The chemical problem at this site is a helical surface on which greasy side chains lie among charged ones, most of them acidic. A binder has to cover the nonpolar patches without stranding a charge away from water. The target is a CHCH domain-containing protein from Stentor coeruleus, possibly just one domain of it, and the binder is a nanobody. All structures and binding outcomes here are computed predictions, and none comes from an assay.

Target sequence: MAHRGFSGSSAPMSYKQCLLSKEMHFECLDEMKSENNYLCPDTWEAYKRWCPEDVRSRLHYMRKKDHYNRSIWSNNTNLG

Starting nanobody: QVQLVESGGGLVRTGGSLRLSCAASGSTLRKYIVKWYRQAPGLQREWIATILTEDIAAYASSVEGRFTGSRENEETVYLYLNNLEPEDTAVYYCEVSRYSGSPSYWGQGTQVTVSS

Co-folded model of the target and the binder:
Amino acid sequence: MAHRGFSGSSAPMSYKQCLLSKEMHFECLDEMKSENNYLCPDTWEAYKRWCPEDVRSRLHYMRKKDHYNRSIWSNNTNLG
Amino acid sequence: QVQLVESGGGLVRTGGSLRLSCAASGSTLRKYIVKWYRQAPGLQREWIATILTEDIAAYASSVEGRFTGSRENEETVYLYLNNLEPEDTAVYYCEVSRYSGSPSYWGQGTQVTVSS
Repeated sequence: MAHRGFSGSSAPMSYKQCLLSKEMHFECLDEMKSENNYLCPDTWEAYKRWCPEDVRSRLHYMRKKDHYNRSIWSNNTNLG
Repeated sequence: QVQLVESGGGLVRTGGSLRLSCAASGSTLRKYIVKWYRQAPGLQREWIATILTEDIAAYASSVEGRFTGSRENEETVYLYLNNLEPEDTAVYYCEVSRYSGSPSYWGQGTQVTVSS
């Protein structure tokens, strides 16, 4: 199936594309060690296209929770 | 450093098809974004496709429905050109980058010529 460009027309949400684009975008943010979406513009645009705003809000909430958990684990010498 | 080779260009009649490839020399393109551009004589280079995964790609309106990107292995990204028109005549380039867009690498291009 051909995809439309990243411009403003709505594409049908696909659960698979939303999750894949989220994974790529979060991987880019992790690599850049930053929460600034604009450091990862290509994955940001795909993520916005495939994941609606309400879904993205939930995913960013879960990302913050996950970072808190990782911070706890990385500060605990018993994990290493 | 990623070294890229575009290939698959050639001469084809209107309505014909070609498969372009963008291959990394001795490297994987996993976790890289592949973008395709083309440049016709006397015109500015035109973005035509961005391939994140085989399931996530974007196309310029001029090629949507006719061109399809594919990642069939970890070393090569393909761009299938179908139903070609004379206006598709150009040198086709791939650009490869990390998800952040930097650094990026370009191939030297492959010529596509579509005759009437």

Numbering runs sequentially along each chain, without an antibody scheme. Every edit is in the binder, and the residues it contacts belong to the target. Each step is compared with the parent sequence, meaning the best design up to that point.

## Step 1: K35 and S100

K35→D reverses the charge of a CDR1 lysine that forms a salt bridge with target D42, while S100→W enlarges a CDR3 serine resting on M32. The pair is predicted to be damaging, and no reliable pose emerges. Placing two carboxylates face to face is a plausible cause, though the bulky tryptophan could also interfere.

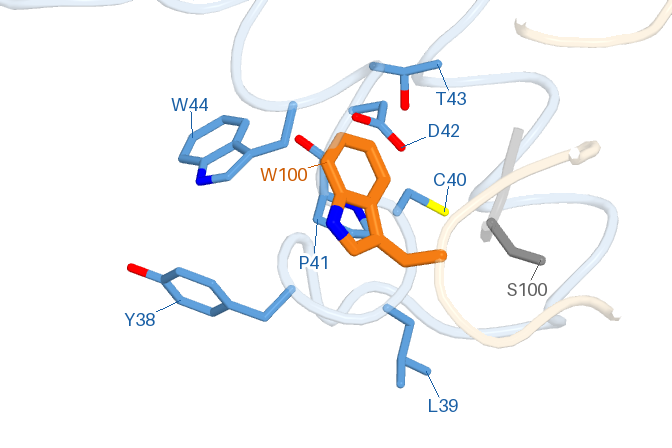
S100→W overlaid on the parent's pose near target L39, D42 and T43, with the old side chain gray, the new one orange and target residues blue. Throughout, dashed lines are the polar contacts of just the one model drawn; only those that persist from model to model count as bonds in the text.

## Step 2: I56, Y59 and S100

I56→V shortens a CDR2 side chain lying against Q17, L20 and S21. With it come Y59→Q, where the tyrosine grazes H3 and G5, and S100→A beside M32. This variant is predicted to bind worse, and its placement is uncertain. Valine may cover L20 less well, but the three effects cannot be separated.

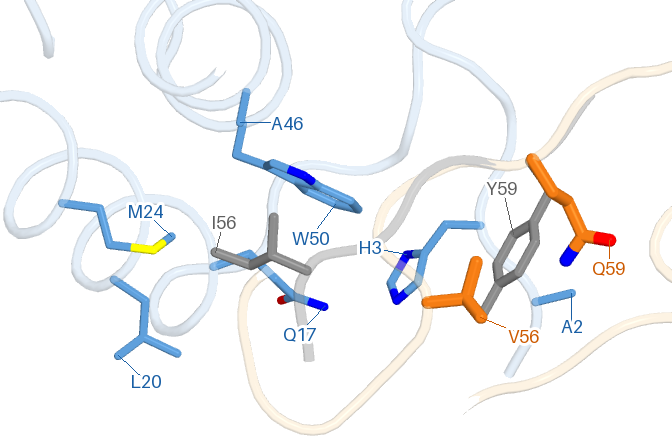
I56→V and Y59→Q overlaid on the parent's pose, with target H3, Q17, L20 and M24.

## Step 3: T53, D55 and S97

T53→S removes a methyl group next to M24. D55→E lengthens an acid that pairs with K16 and makes a backbone hydrogen bond with Q17, and S97→A changes a residue with no lasting contact. Together they are predicted to be damaging. Without a dependable pose, lost cover on M24 and a misplaced charge are only guesses.

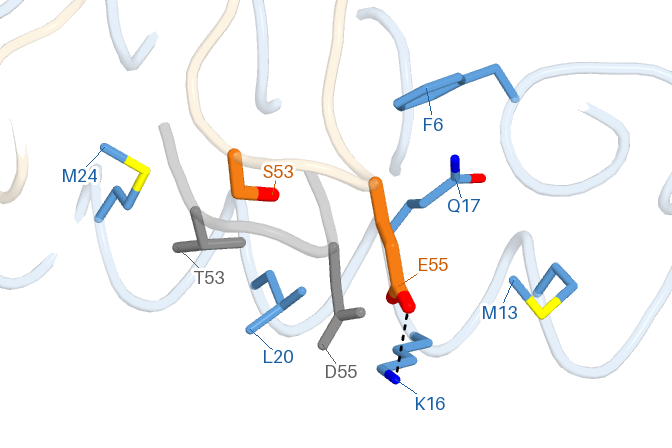
D55→E and T53→S, with target K16, Q17, L20 and M24.

## Step 4: Y59 and S100

Y59→G removes the ring that brushes H3 and G5, and S100→N puts an amide beside M32. The prediction is worse binding, with no settled placement. Glycine might loosen the strand following CDR2, or the amide might sit poorly against methionine.

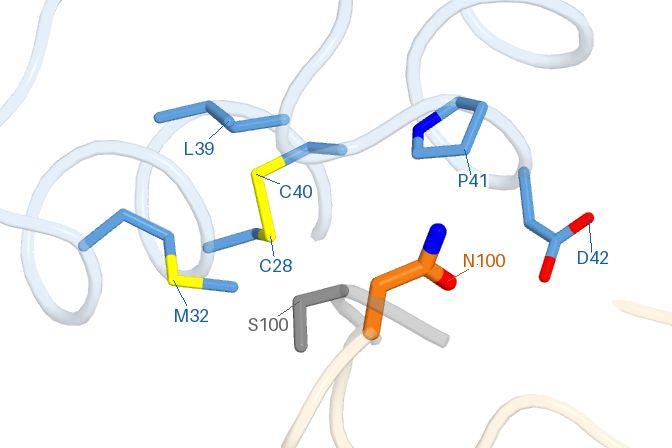
S100→N, with target C28, M32, L39 and D42.

## Step 5: Y59 and S100 again

Y59→Q replaces the same lightly touching tyrosine, now with S100→I at the M32 contact. This combination is predicted to bind worse and yields no trustworthy pose. Every variant lacking Y59 has fallen behind, which could reflect a structural role, but each also changes S100. The starting design remains the parent sequence.

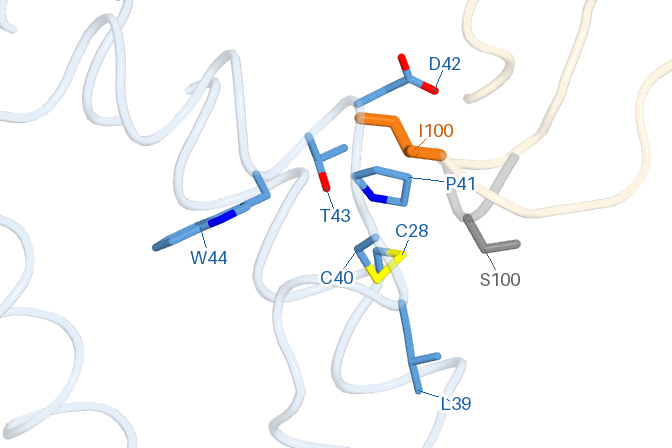
S100→I overlaid on the parent's pose, with target C28, L39, D42 and T43.

## Step 6: A58 and Y99

A58→L enlarges a CDR2 residue that touches G5 and F6. Y99→I replaces the CDR3 ring lying against M24, E27, C28 and T43. The pair is predicted to be advantageous and is carried forward.

The pose shifts. I99 keeps the tyrosine's partners, but L58 now meets E45, A46 and R49. Binder L52 gains A46 and I56 gains W50, while K31 loses its packing and salt bridge with E27 and I33 leaves D42. Aliphatic side chains seem to seat the binder better across the helices, although neither edit is tested alone.

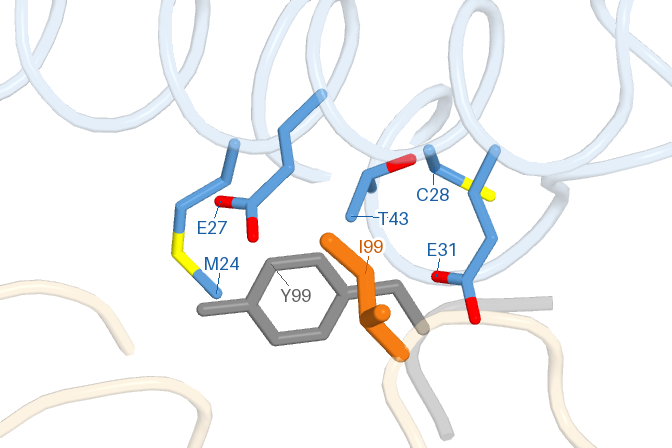
Y99→I, with target M24, E27, C28, E31 and T43.

## Step 7: L52 and T53

L52→G strips away a side chain touching M24, T43 and A46, and T53→P puts proline at the neighboring M24 contact. These edits are predicted to be severely damaging, with no credible pose. Glycine probably leaves a nonpolar gap, and proline may distort CDR2.

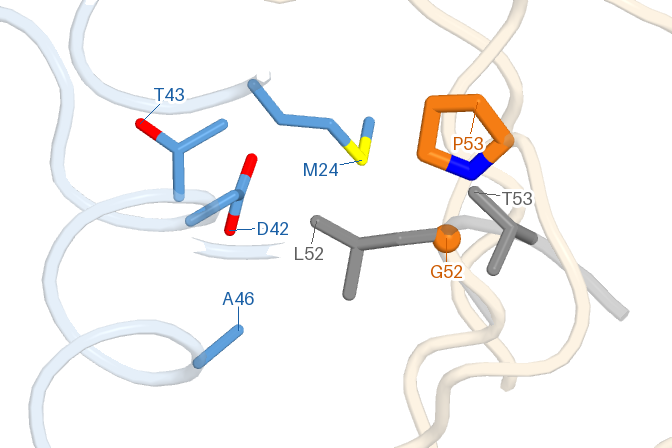
L52→G and T53→P overlaid on the parent's pose, with target M24, D42, T43 and A46.

## Step 8: T53

T53→W alone swaps the small residue against M24 for an indole. The variant is predicted to bind better and becomes the parent sequence.

W53 still contacts M24, and a broad aromatic face likely suits methionine's polarizable sulfur. Elsewhere, binder K31 recovers its E27 salt bridge, I33 returns to D42 and E54 reaches L20. L52 loses T43 and A46, and D55 loses its backbone hydrogen bond with Q17, so the benefit may involve resettling the whole loop.

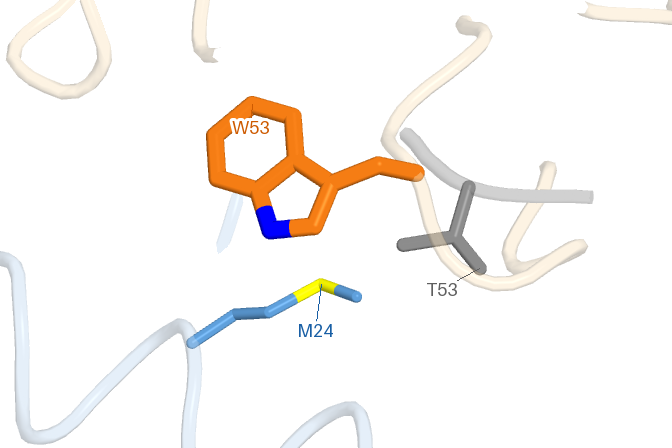
T53→W beside target M24.

## Step 9: I56 and S100

I56→L moves the branch point of a side chain against Q17, L20 and M24, while S100→P rigidifies the M32 contact. Much worse binding is predicted.

L56 touches Q17, L20, S21 and W50, and P100 moves to C28 and L39. Binder W53 gains E27, and I99 trades E27 for E31. K35 stops packing against D42, and E54 leaves M24. Less cover on both methionines, or a strained CDR3 backbone, could explain the drop.

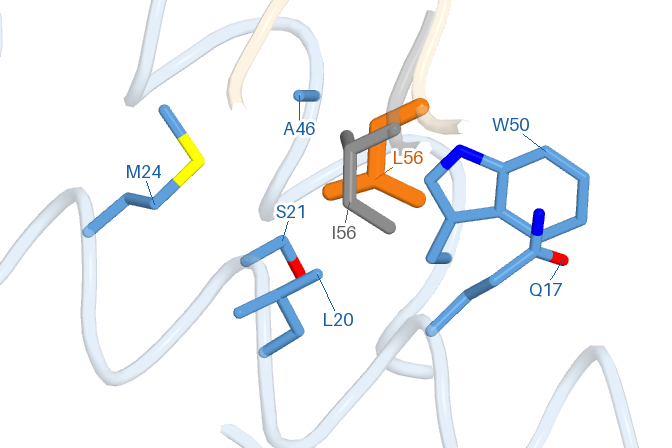
I56→L, with target Q17, L20, S21, M24 and W50.

## Step 10: I33, L52 and I56

I33→V trims a contact with D42, L52→S makes an M24 contact small and polar, and I56→L alters the residue against Q17, L20 and M24. The set is predicted to be strongly damaging and cannot be placed reliably. Disturbing two hydrophobic neighbors of M24 at once is a reasonable suspect.

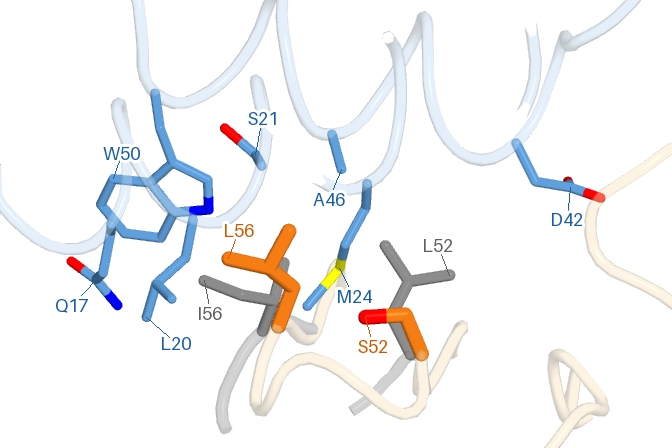
I56→L and L52→S overlaid on the parent's pose, with target L20, M24, D42 and W50.

## Step 11: S97

S97→H extends a CDR3 serine that only just reaches D42. The edit is predicted to be tolerated, with about the same binding, and the parent sequence stays.

H97 hydrogen-bonds to D42, and binder L52 regains T43. The new bond may merely repay the cost of taking water away from both partners.

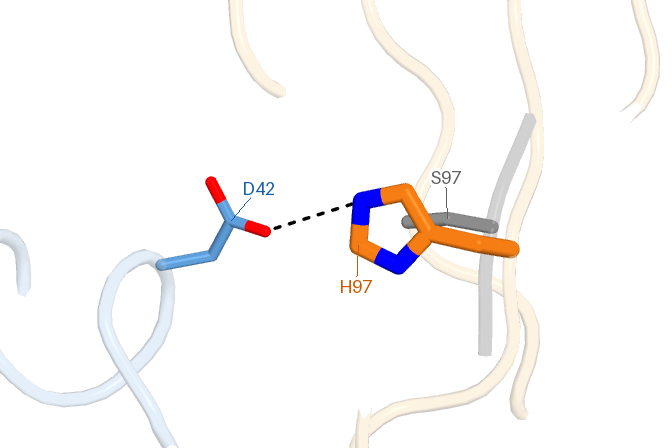
S97→H beside target D42.

## Step 12: S97 and S100

S97→H, at the faint D42 contact, is now paired with S100→A against M32. Predicted binding is essentially unchanged, so neither is kept here.

H97 again bonds to D42, and A100 touches E31 and M32. The serine hydroxyl at position 100 appears dispensable.

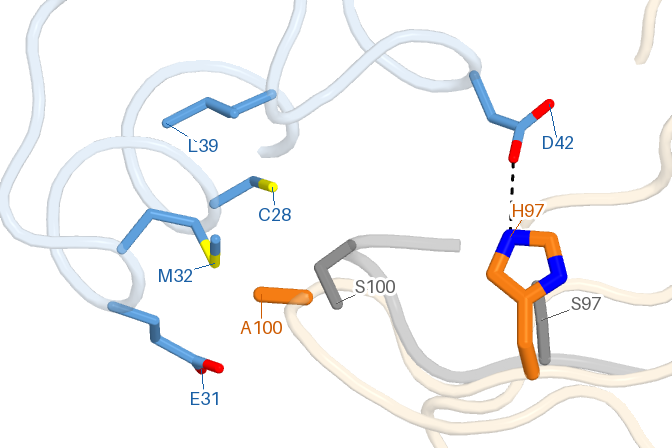
S100→A and S97→H, with target C28, E31, M32 and D42.

## Step 13: L58

L58→V shortens the side chain lying along E45, A46 and R49. It is predicted to be tolerated, but does not displace the parent sequence.

V58 keeps A46 and R49 and loses E45. Binder L52 picks up T43 and A46, and A57 makes a backbone hydrogen bond with W50. These gains may offset the shorter reach.

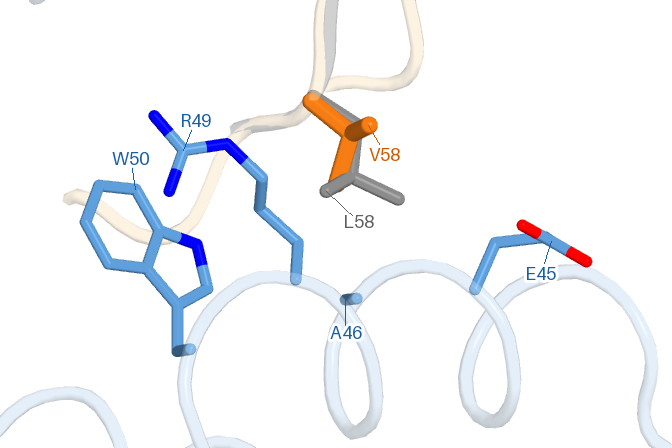
L58→V with the earlier binder overlaid on the new pose, beside target E45, A46, R49 and W50.

## Step 14: A57 and S97

A57→I enlarges a residue that skims W50, and S97→H again replaces the serine at the edge of D42. This pair is predicted to bind better, and both edits enter the parent sequence.

H97 makes its hydrogen bond, while I57 still only skims W50. Since histidine alone was neutral, the gain points to I57 or to the combination. The contacts do not explain it, though a β-branched residue might steady the strand.

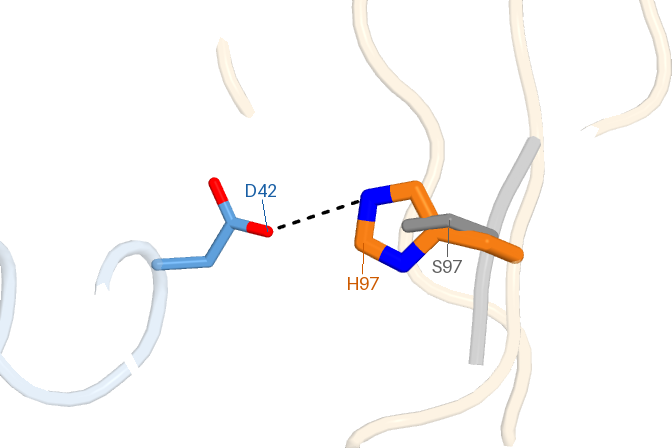
S97→H next to target D42.

## Step 15: T28, S100 and S102

T28→S and S102→G change residues with no persistent target contact, and S100→A replaces a serine now loosely touching C28, E31 and M32. The three are predicted to be tolerated, with no clear gain, and are not retained.

A100 sits more closely against those same residues, while S28 and G102 stay off the interface. The snugger contact apparently adds little.

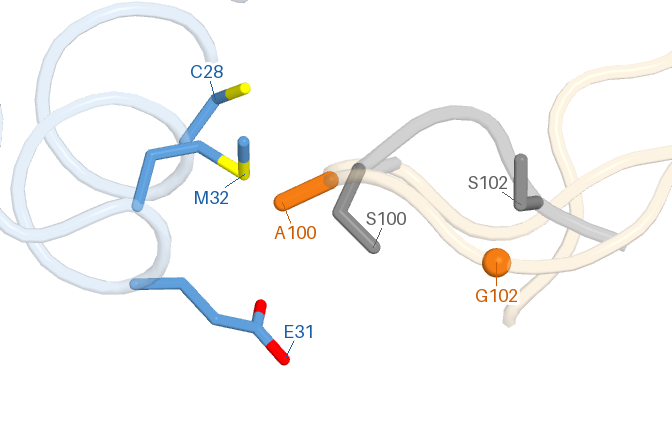
S100→A and S102→G, with target C28, E31 and M32.

## Step 16: L52, L58 and S100

L52→M changes the contact with M24 and T43, L58→V trims the one with E45, A46 and R49, and S100→F adds a ring near C28, E31 and M32. The variant is predicted to bind far worse.

M52 spreads over M24, D42, T43 and A46, and V58 loses E45. F100 meets E27, C28 and E31 but misses M32, and binder T50 leaves D42. Valine was tolerated in an earlier parent, so suspicion falls on M52 or F100, either of which could crowd acidic groups with nonpolar bulk.

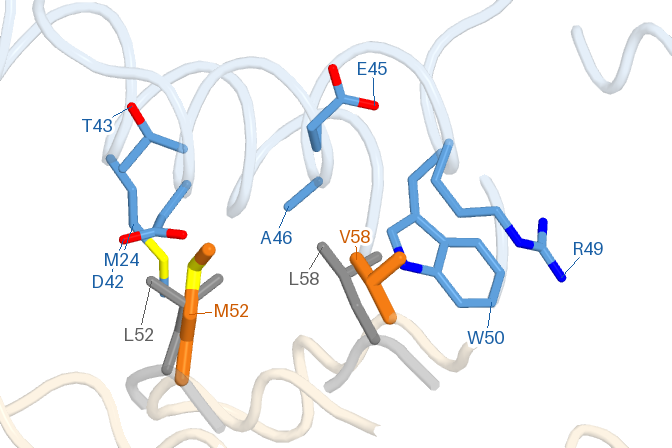
L52→M and L58→V, with target M24, D42, T43, A46 and R49.

## Step 17: T28, R30 and S100

T28→S and R30→S alter CDR1 residues without a stable target contact, and S100→A revisits the light touch on C28, E31 and M32. The combination is predicted to be advantageous, and all three are carried forward.

A100 rests on E31 and M32, and neither serine engages the target. R30→S is the new ingredient relative to step 15, but S102→G is also absent, so the credit is uncertain. The contacts offer no clear explanation.

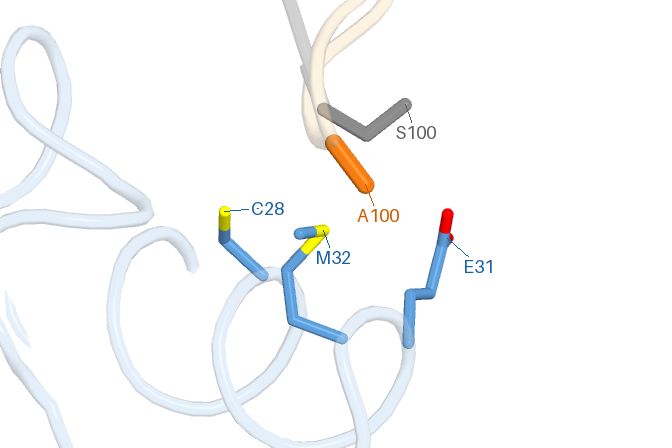
S100→A, with target C28, E31 and M32.

## Step 18: T50 and L52

T50→S removes a methyl group from the residue against D42, and L52→V shortens the one against M24. A large loss of binding is predicted, with no convincing pose. Shrinking both may leave the middle of the interface underfilled.

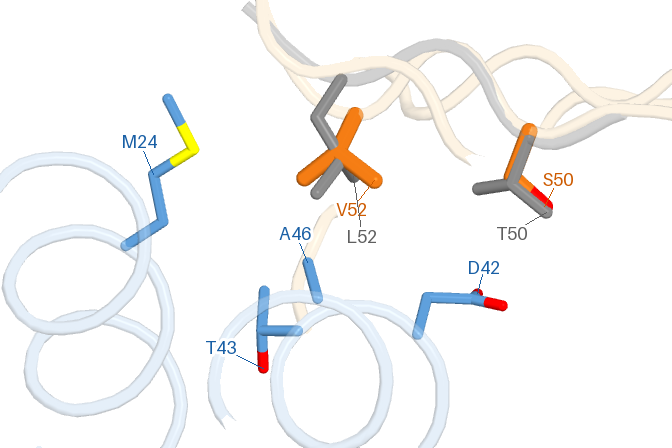
L52→V and T50→S overlaid on the parent's pose, with target M24, D42, T43 and A46.

## Step 19: K35, L52 and I57

K35→T removes the lysine that packs and forms a salt bridge with D42. L52→I rebranches the M24 contact, and I57→F puts a ring at the fringe of W50. The set is predicted to be heavily damaging, and its pose is unresolved. Losing the charge partner of D42 is a likely contributor, though either hydrophobic swap could add a poor fit.

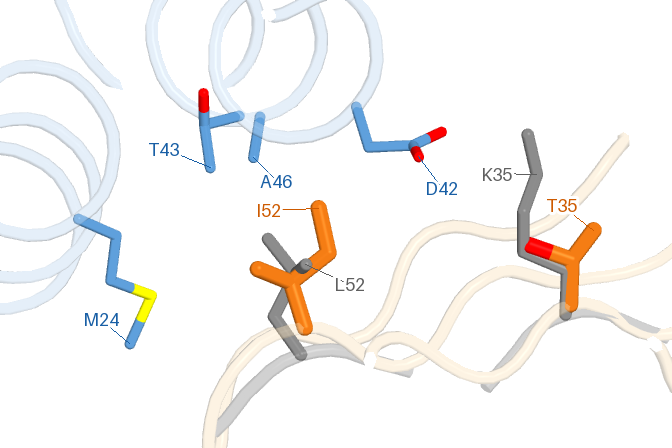
L52→I and K35→T overlaid on the parent's pose, with target M24, D42, T43 and A46.

## What this target wants

The best design overall comes from step 17 and carries T28→S, R30→S, T53→W, A57→I, A58→L, S97→H, Y99→I and S100→A. It is predicted to bind far better than the start, with a confidently modelled interface.

Final sequence: QVQLVESGGGLVRTGGSLRLSCAASGSSLSKYIVKWYRQAPGLQREWIATILWEDIILYASSVEGRFTGSRENEETVYLYLNNLEPEDTAVYYCEVHRIAGSPSYWGQGTQVTVSS

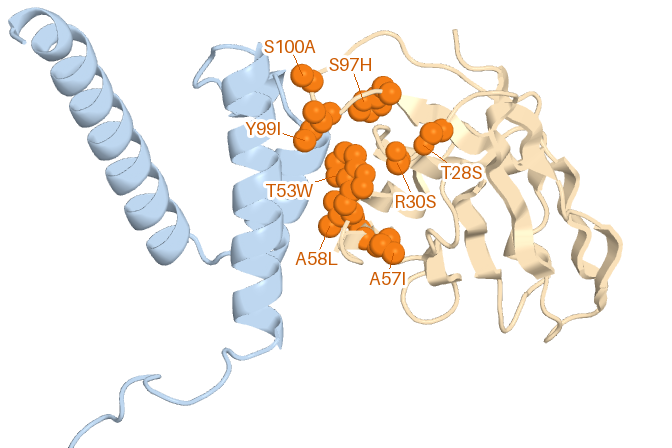
The whole final complex, with the target pale blue, the binder pale orange and side chains that differ from the start as orange spheres.

The predictions favor a hydrophobic cluster around target M24, built from binder L52, W53, I56 and I99, with E54 alongside. Tryptophan at 53 is the one gain isolated by a single edit. I56 also covers Q17, L20 and W50, and compact I99 reaches E27, C28 and T43. Position 58 suits leucine or valine against A46 and R49, and isoleucine at 57 accompanies a gain despite little contact.

At target D42, the predictions favor keeping the positive charge of binder K35, flanked by I33 and T50. H97 adds a hydrogen bond that is neutral by itself. Against E31 and M32, position 100 does best with a small residue, alanine or serine.

The changes to avoid are replacing L52, K35, I56 or Y59, and putting proline or a larger side chain at 100. Every variant with one of these is predicted to bind worse, although each carries other edits too. Extra contacts alone are a poor guide here, since what appears to count is close nonpolar fit over M24 while D42 keeps a charged partner.